Client: Which surface of the target does this nanobody cover? The target is the small ribosomal subunit protein bS6 from Candidatus Caldatribacterium, possibly one domain of it, and numbering runs straight along each chain.
Target: MQEYELGVVIRPTLTEDGVQSVVEKLKNTIVDQGGVVNAVDFWGKRRLAYPIEKQREGYYVFLRFAISPRNVAEVSRVVRYTEDILRHILVKEEKARSKEKPQAPEEAEVQALTGERETDVPTQSE
Starting nanobody: QVQLQESGGGLVQAGGSLRLSCAASGSIEGFRQITWYRQAPGKQREWVATMNYDGAINYASSVEGRFTLSRDNAKNTVYLQMNSLKPEDTAVYYCNLWLRGRDYWGQGTQVTVSS

Consultant: It covers one face of a helix and the strand that follows. The target's helix offers Glu24, Lys27, Asn28, Val31 and Asp32; beyond a loop at Gly34 and Gly35, the strand offers Val36 and Asn38, with Met1 nearby. So the patch mixes charges with small greasy side chains. Both the complexes and the verdicts on binding are computed, and no experiment has checked them.

In the starting model, the binder's Arg32 (CDR1) pairs with the target's Asp32 and hydrogen-bonds to Asn28. Trp98 (CDR3) lies over the helix from Glu24 to Val31, and Asp103 (CDR3) pairs with Lys27. In CDR2, Thr50 and Asn58 meet Val36, Asn58 also touches Met1, and Tyr53 covers Val31. This design is the first reference.

Client: Take N52Q in CDR2. What does that replacement do?

Consultant: The mutant is far less likely to bind, by the model. Asn52 makes only slight contact with the target's Gly35 and Val36, and with Gln52 the model finds no placement it can trust. Glutamine carries the same amide on a longer side chain, so the added length may be hard to fit here. The reference stands.

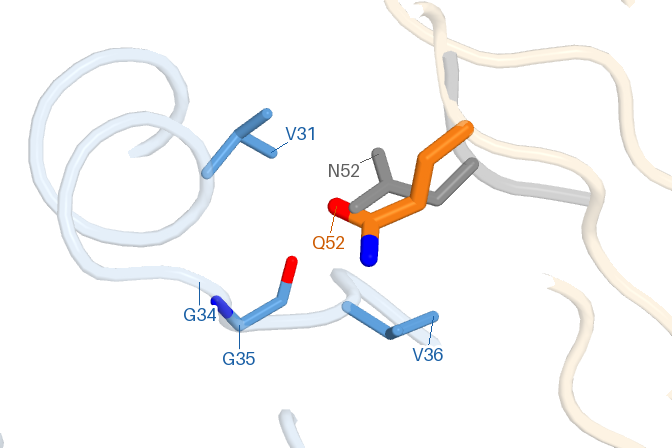
Close-up of N52Q, with the old side chain in gray, the new one in orange and the target's Val31, Gly34, Gly35 and Val36 in blue. Here and below, any dashes link polar atoms that lie close in one sampled model; the text goes by what most predictions agree on, which may be fewer bonds.

Client: And R102L, in CDR3?

Consultant: It is predicted to be harmful, though less severely than N52Q. Arg102 has no lasting contact with the target, and Leu102 leaves the complex without a reliable placement. The contacts don't account for the drop; losing a positive charge for a greasy side chain is one possible reason. The reference is unchanged.

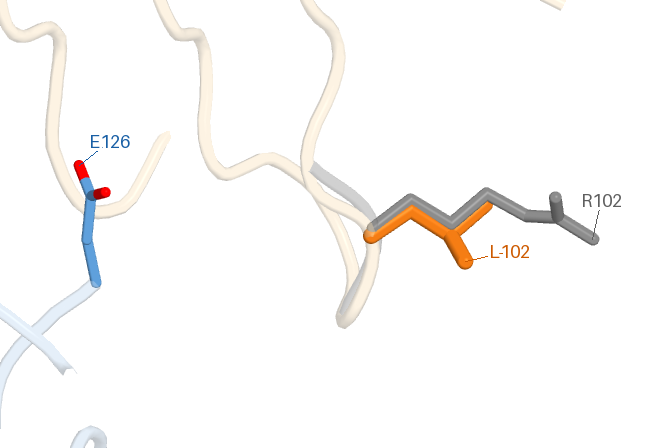
Close-up of R102L, with the target's Glu126.

Client: What if N52L, N58Y and L99A go in together?

Consultant: This mutant is expected to be a much weaker binder, so it is set aside. Asn58 rests on the target's Met1 and Val36, Asn52 touches lightly beside it, and Leu99 in CDR3 has no lasting contact. None of the new contacts can be read with confidence. Leu52 does give up a polar amide, which may hurt, but three replacements arrive at once and the blame can't be divided.

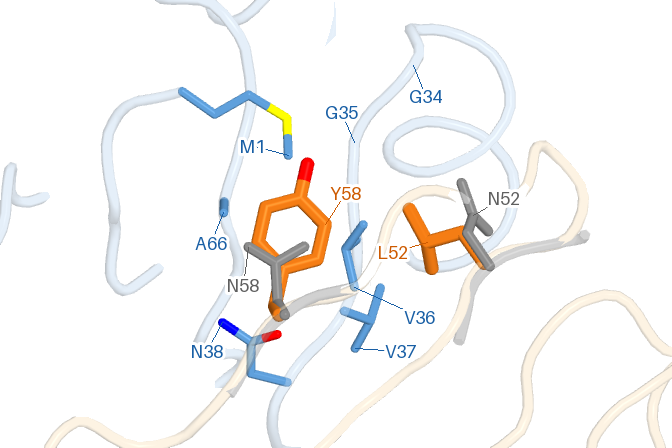
Close-up of N58Y and N52L laid onto the earlier design's pose, with the target's Met1, Gly35, Val36 and neighboring residues.

Client: Y53I, then, also in CDR2?

Consultant: By the model, the mutant is far less likely to bind. Tyr53 covers the target's Val31, and Ile53 yields no dependable complex. Isoleucine is greasy too, so greasiness alone seems not to be enough; the broad aromatic ring of tyrosine is probably what serves this spot. The starting design remains the reference.

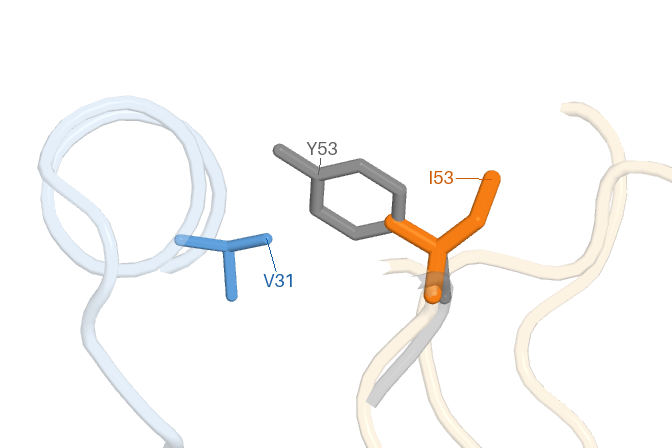
Close-up of Y53I laid onto the earlier design's pose, with the target's Val31.

Client: Back to position 102, with R102K?

Consultant: This replacement is predicted to be helpful, and the mutant becomes the new reference. Neither Arg102 nor Lys102 keeps a lasting contact with the target, so the contacts don't explain the gain. What can be said is that lysine keeps the positive charge that leucine lacks.

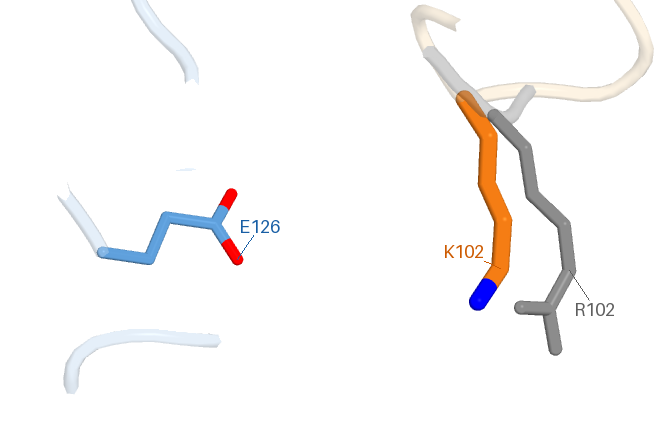
Close-up of R102K, with the target's Glu126.

Client: With Lys102 in place, what about R32H, N52V and G101I together?

Consultant: The mutant is predicted to bind much more weakly, and the reference keeps its place. In this reference, Arg32 holds the target's Asp32 and Asn28, the side chain of Asn52 hydrogen-bonds to the backbone of Gly35, and Gly101 (CDR3) lightly meets Glu24. The model can't place the mutant reliably. Valine can't make the hydrogen bond from position 52, and histidine is a less dependable positive charge than arginine. Either could matter, but the trio doesn't separate them.

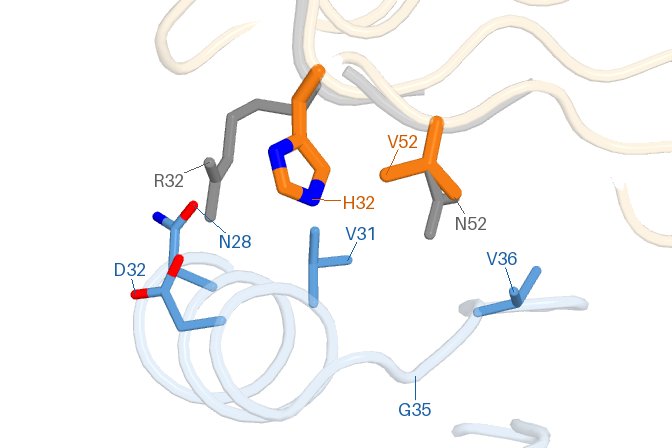
Close-up of R32H and N52V laid onto the earlier design's pose, with the target's Asn28, Val31, Asp32, Gly35 and Val36.

Client: Another trio: N52H, Y53P and G101K?

Consultant: A much weaker binder is expected, and it is not carried forward. The reference has Asn52 bonded to the backbone of the target's Gly35, Tyr53 on Val31 and Gly101 near Glu24; no trustworthy arrangement replaces these. Proline lacks tyrosine's aromatic ring, a likely handicap beside Val31. Lys101 could in principle attract Glu24, yet the combination hides whatever that replacement does alone.

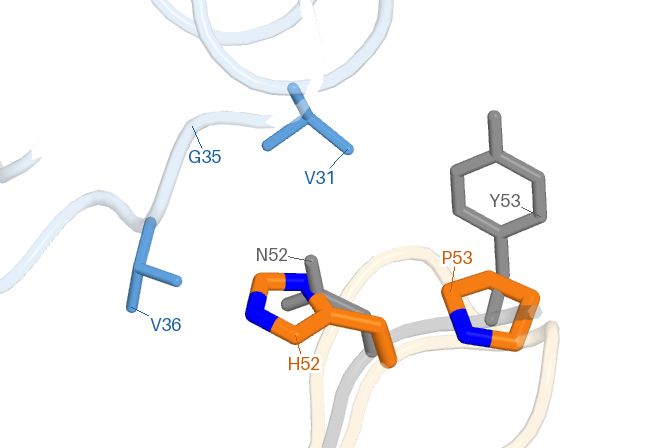
Close-up of N52H and Y53P laid onto the earlier design's pose, with the target's Val31, Gly35 and Val36.

Client: Does N52Q fare differently now that residue 102 is lysine?

Consultant: No, it is again predicted to be very harmful. Asn52 now hydrogen-bonds to the backbone of the target's Gly35, and Gln52 again gives no reliable complex. Since glutamine has the same amide, its extra length remains the simplest suspect, at least with these neighbors. The Lys102 design is still the reference.

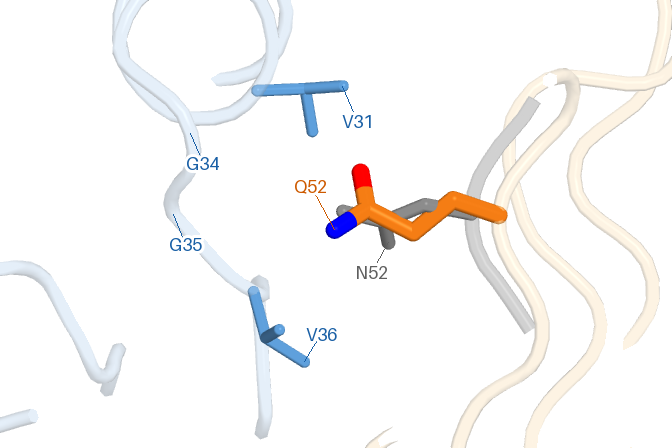
Close-up of N52Q in the Lys102 design, with the target's Val31, Gly34, Gly35 and Val36.

Client: What does G101P do on its own?

Consultant: The model rates the mutant far less likely to bind, so the reference holds. Gly101 only brushes the target's Glu24, and Pro101 leaves no placement to rely on. Glycine is the smallest and most flexible residue, while proline is bulkier and rigid, so this part of CDR3 may lose a shape it needs.

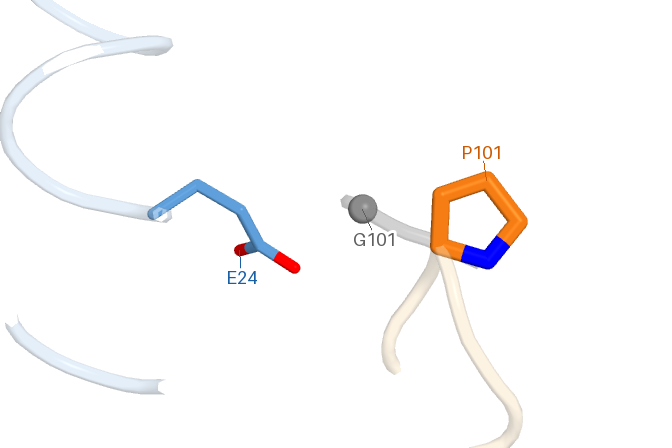
Close-up of G101P, with the target's Glu24.

Client: And R32V by itself?

Consultant: It is predicted to be strongly harmful and is dropped. Arg32 forms a salt bridge with the target's Asp32 and a hydrogen bond with Asn28. Valine has neither charge nor polar group, so it can make neither contact, which probably explains why no dependable complex appears.

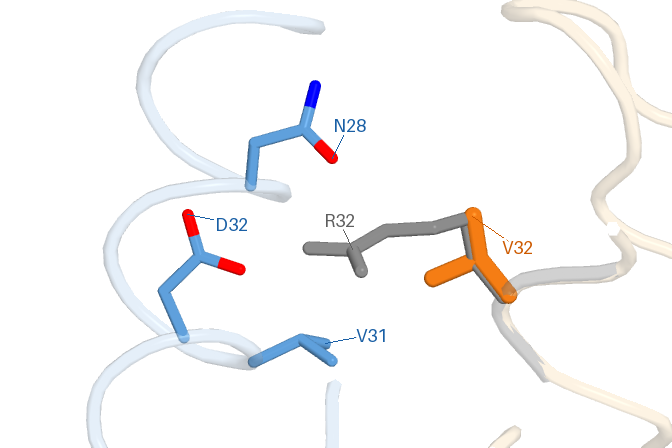
Close-up of R32V laid onto the earlier design's pose, with the target's Asn28, Val31 and Asp32.

Client: Now three CDR2 replacements together: N52Q, A56N and N58Y?

Consultant: The mutant is expected to be a much stronger binder, and it becomes the reference. Gln52 keeps the hydrogen bond to the backbone of the target's Gly35, and Tyr58 still rests on Met1 and Val36, now with an aromatic ring. Asn56, like Ala56, has no lasting contact. The binder also shifts: Arg32 gains contact with Val31, while Gln33 (CDR1) leaves Val36.

N52Q fails alone, so its neighbors seem to make room for it. Whether Asn56, Tyr58 or the pair does so is not isolated.

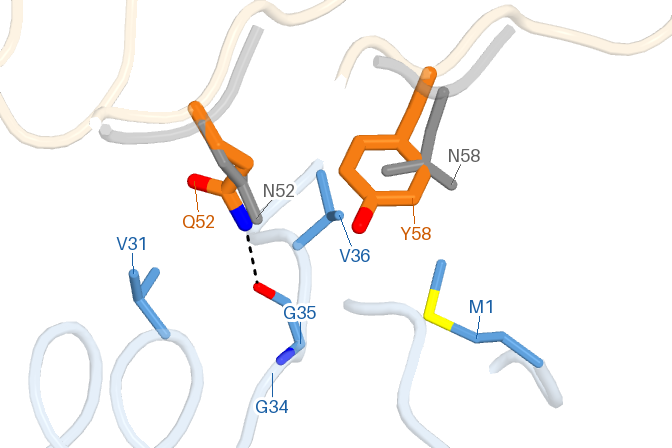
Close-up of N52Q and N58Y, with the target's Met1, Val31, Gly34, Gly35 and Val36.

Client: Does K102R, putting the arginine back, change anything in this new setting?

Consultant: It is predicted to be harmless, with binding about the same, so the reference keeps Lys102. Neither side chain holds a lasting contact with the target, and both are positively charged. The earlier preference for lysine therefore doesn't clearly carry over to this design.

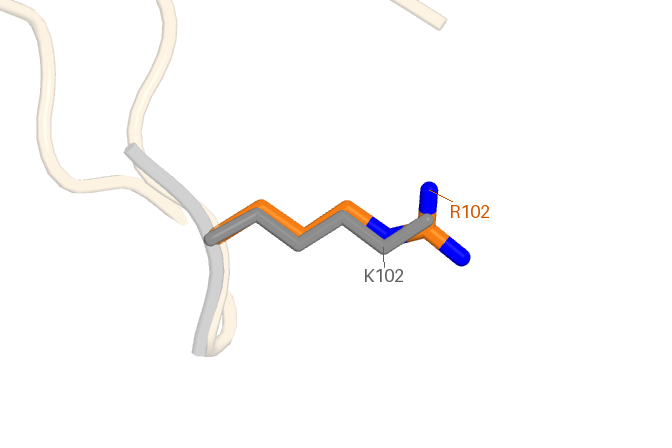
Close-up of K102R, with the old binder laid onto the new pose and no target residue close enough to be drawn.

Client: What about I34M, in CDR1?

Consultant: This mutant is more likely to bind, by the model, and takes over as the reference. Neither Ile34 nor Met34 has a lasting contact with the target, though the binder's pose shifts. Any benefit must be indirect, and the contacts don't show how it arises.

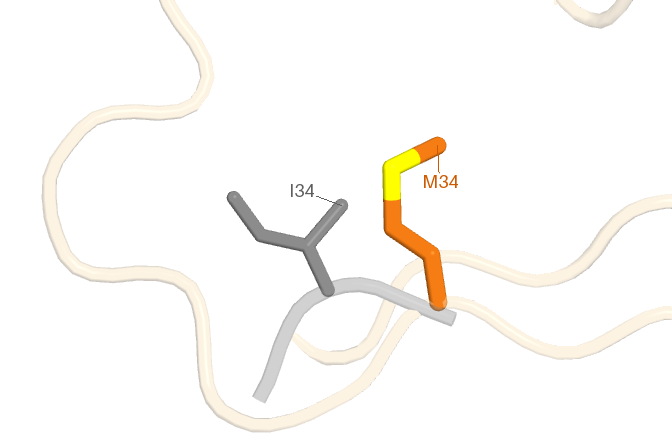
Close-up of I34M, with no target residue close enough to be drawn.

Client: D103E keeps the negative charge. How does it do?

Consultant: Much weaker binding is predicted, and the reference stays. Glu103 still pairs with the target's Lys27, as Asp103 does, but it also brings its charge close to Glu24, which is negative too. That repulsion, made possible by a longer side chain, is a likely cause. The pose moves as well: Arg32 trades its hydrogen bond with Asn28 for one to the backbone of Asp32, and Gln33 leaves Val37 for Val31 and the backbone of Gly35.

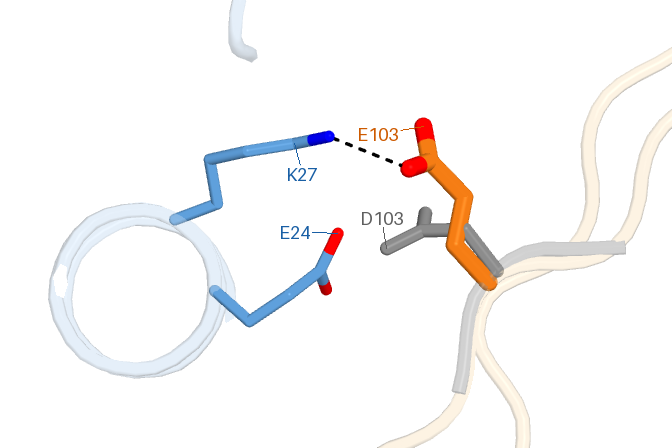
Close-up of D103E, with the old binder laid onto the new pose and the target's Glu24 and Lys27.

Client: And W98D?

Consultant: The mutant is expected to be a far weaker binder and goes no further. Trp98 spreads over the target's Glu24, Lys27, Asn28 and Val31 and hydrogen-bonds to Glu24. Aspartate is small and negative, so it probably loses that broad cover and meets repulsion from Glu24; the model finds no reliable complex.

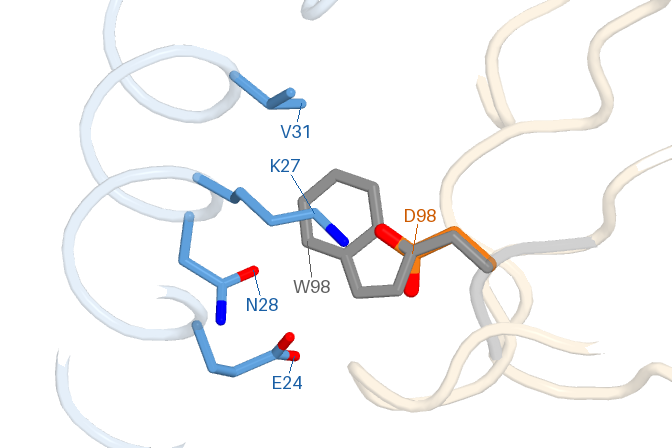
Close-up of W98D laid onto the earlier design's pose, with the target's Glu24, Lys27, Asn28 and Val31.

Client: Suppose Q33F, T50V and Y58F are combined?

Consultant: Together they are predicted to be very harmful, and the reference is kept. Gln33 hydrogen-bonds to the backbone of the target's Val37 and touches its side chain, Thr50 meets Val36, and Tyr58 covers Met1 and Val36. All three replacements remove polar groups, and Phe33 in particular can't make that side-chain hydrogen bond. Still, no dependable placement emerges, and the share of each is unknown.

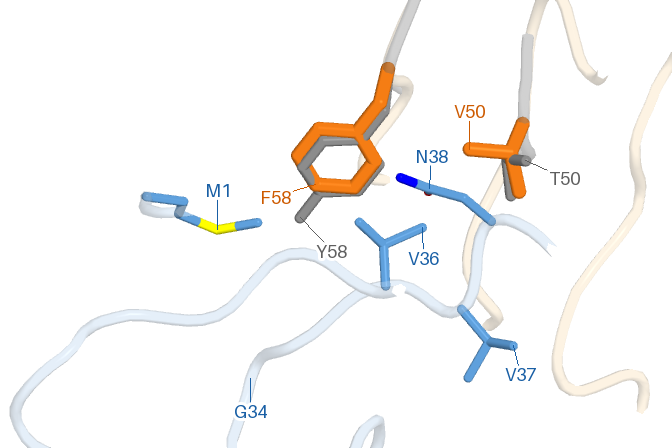
Close-up of Y58F and T50V laid onto the earlier design's pose, with the target's Met1, Gly34, Val36, Val37 and Asn38.

Client: R32Y swaps the charge for an aromatic ring. Does that work?

Consultant: By the model, it is far less likely to bind, and the reference is untouched. Arg32 pairs with the target's Asp32, hydrogen-bonds to Asn28 and lies against Val31. Tyrosine is polar and could cover Val31, but it has no positive charge for Asp32. That loss is the likeliest reason the complex can't be placed reliably.

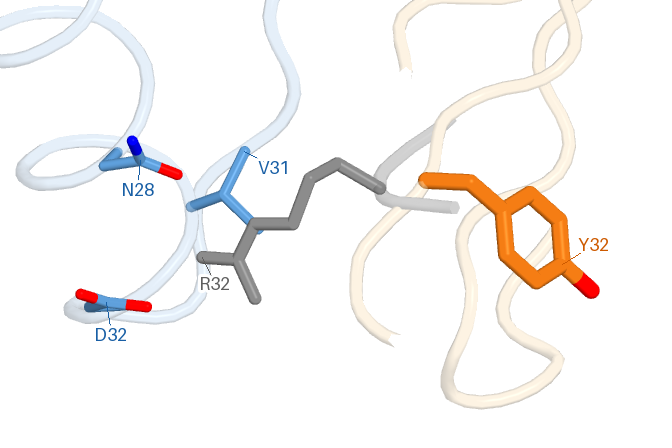
Close-up of R32Y laid onto the earlier design's pose, with the target's Asn28, Val31 and Asp32.

Client: And Q52I, Y58S and G101P together?

Consultant: This mutant is predicted to bind much more weakly, so the reference doesn't change. Gln52 bonds to the backbone of the target's Gly35, Tyr58 covers Met1 and Val36, and the backbone of Gly101 hydrogen-bonds to Glu24. Isoleucine can't replace the first bond, and serine is too small to match tyrosine's cover. G101P is already harmful alone in an earlier reference, so it may contribute here, but the trio doesn't settle the shares.

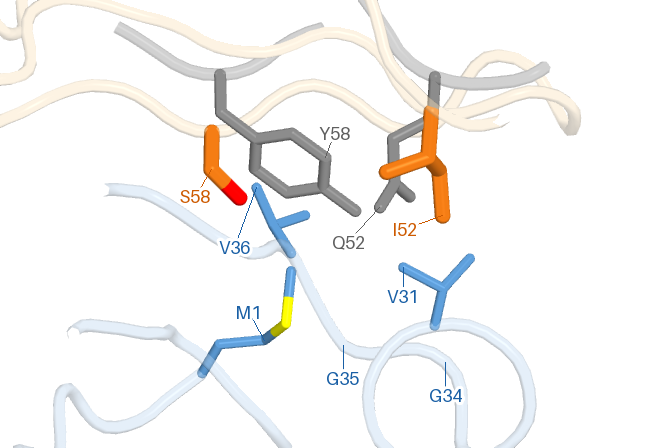
Close-up of Q52I and Y58S, with the target's Met1, Val31, Gly34, Gly35 and Val36.

Client: Which design is the best overall, then?

Consultant: The I34M mutant, which also carries N52Q, A56N, N58Y and R102K. It is predicted to bind far more tightly than the starting nanobody.
Best design: QVQLQESGGGLVQAGGSLRLSCAASGSIEGFRQMTWYRQAPGKQREWVATMQYDGNIYYASSVEGRFTLSRDNAKNTVYLQMNSLKPEDTAVYYCNLWLRGKDYWGQGTQVTVSS

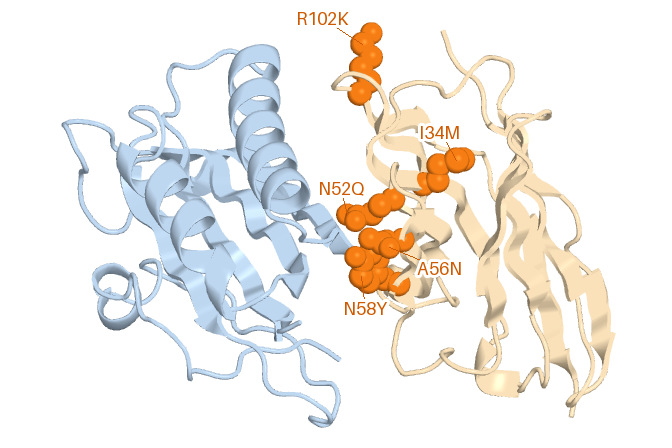
The whole final complex, with the target in pale blue, the nanobody in pale orange and the side chains that differ from the start as orange spheres.

Client: What does this target want from a binder?

Consultant: On the helix, the predictions favor a positive charge at binder position 32, facing the target's Asp32 and Asn28; valine and tyrosine each fail there alone. They favor a broad aromatic at 98 over Glu24 to Val31, and a short acid at 103 that reaches Lys27 without crowding Glu24. Tyrosine suits 53, against Val31, better than isoleucine.

Around the loop and strand, position 52 wants a polar side chain that can reach the backbone of Gly35. Asparagine serves in the earlier designs; glutamine succeeds only alongside Asn56 and Tyr58. Tyrosine at 58 covers Met1 and Val36 in the best design, but its own contribution is never isolated. Gln33 and Thr50 look worth keeping for their contacts with Val37 and Val36, though they change only in a group.

Glycine is the safe choice at 101, where proline fails alone. Away from the contacts, position 102 favors a positive charge over leucine, and methionine at 34 helps for reasons the contacts don't reveal. Above all, the predictions favor avoiding added negative charge near Glu24, lost charge opposite Asp32, and judging a CDR2 replacement without its neighbors.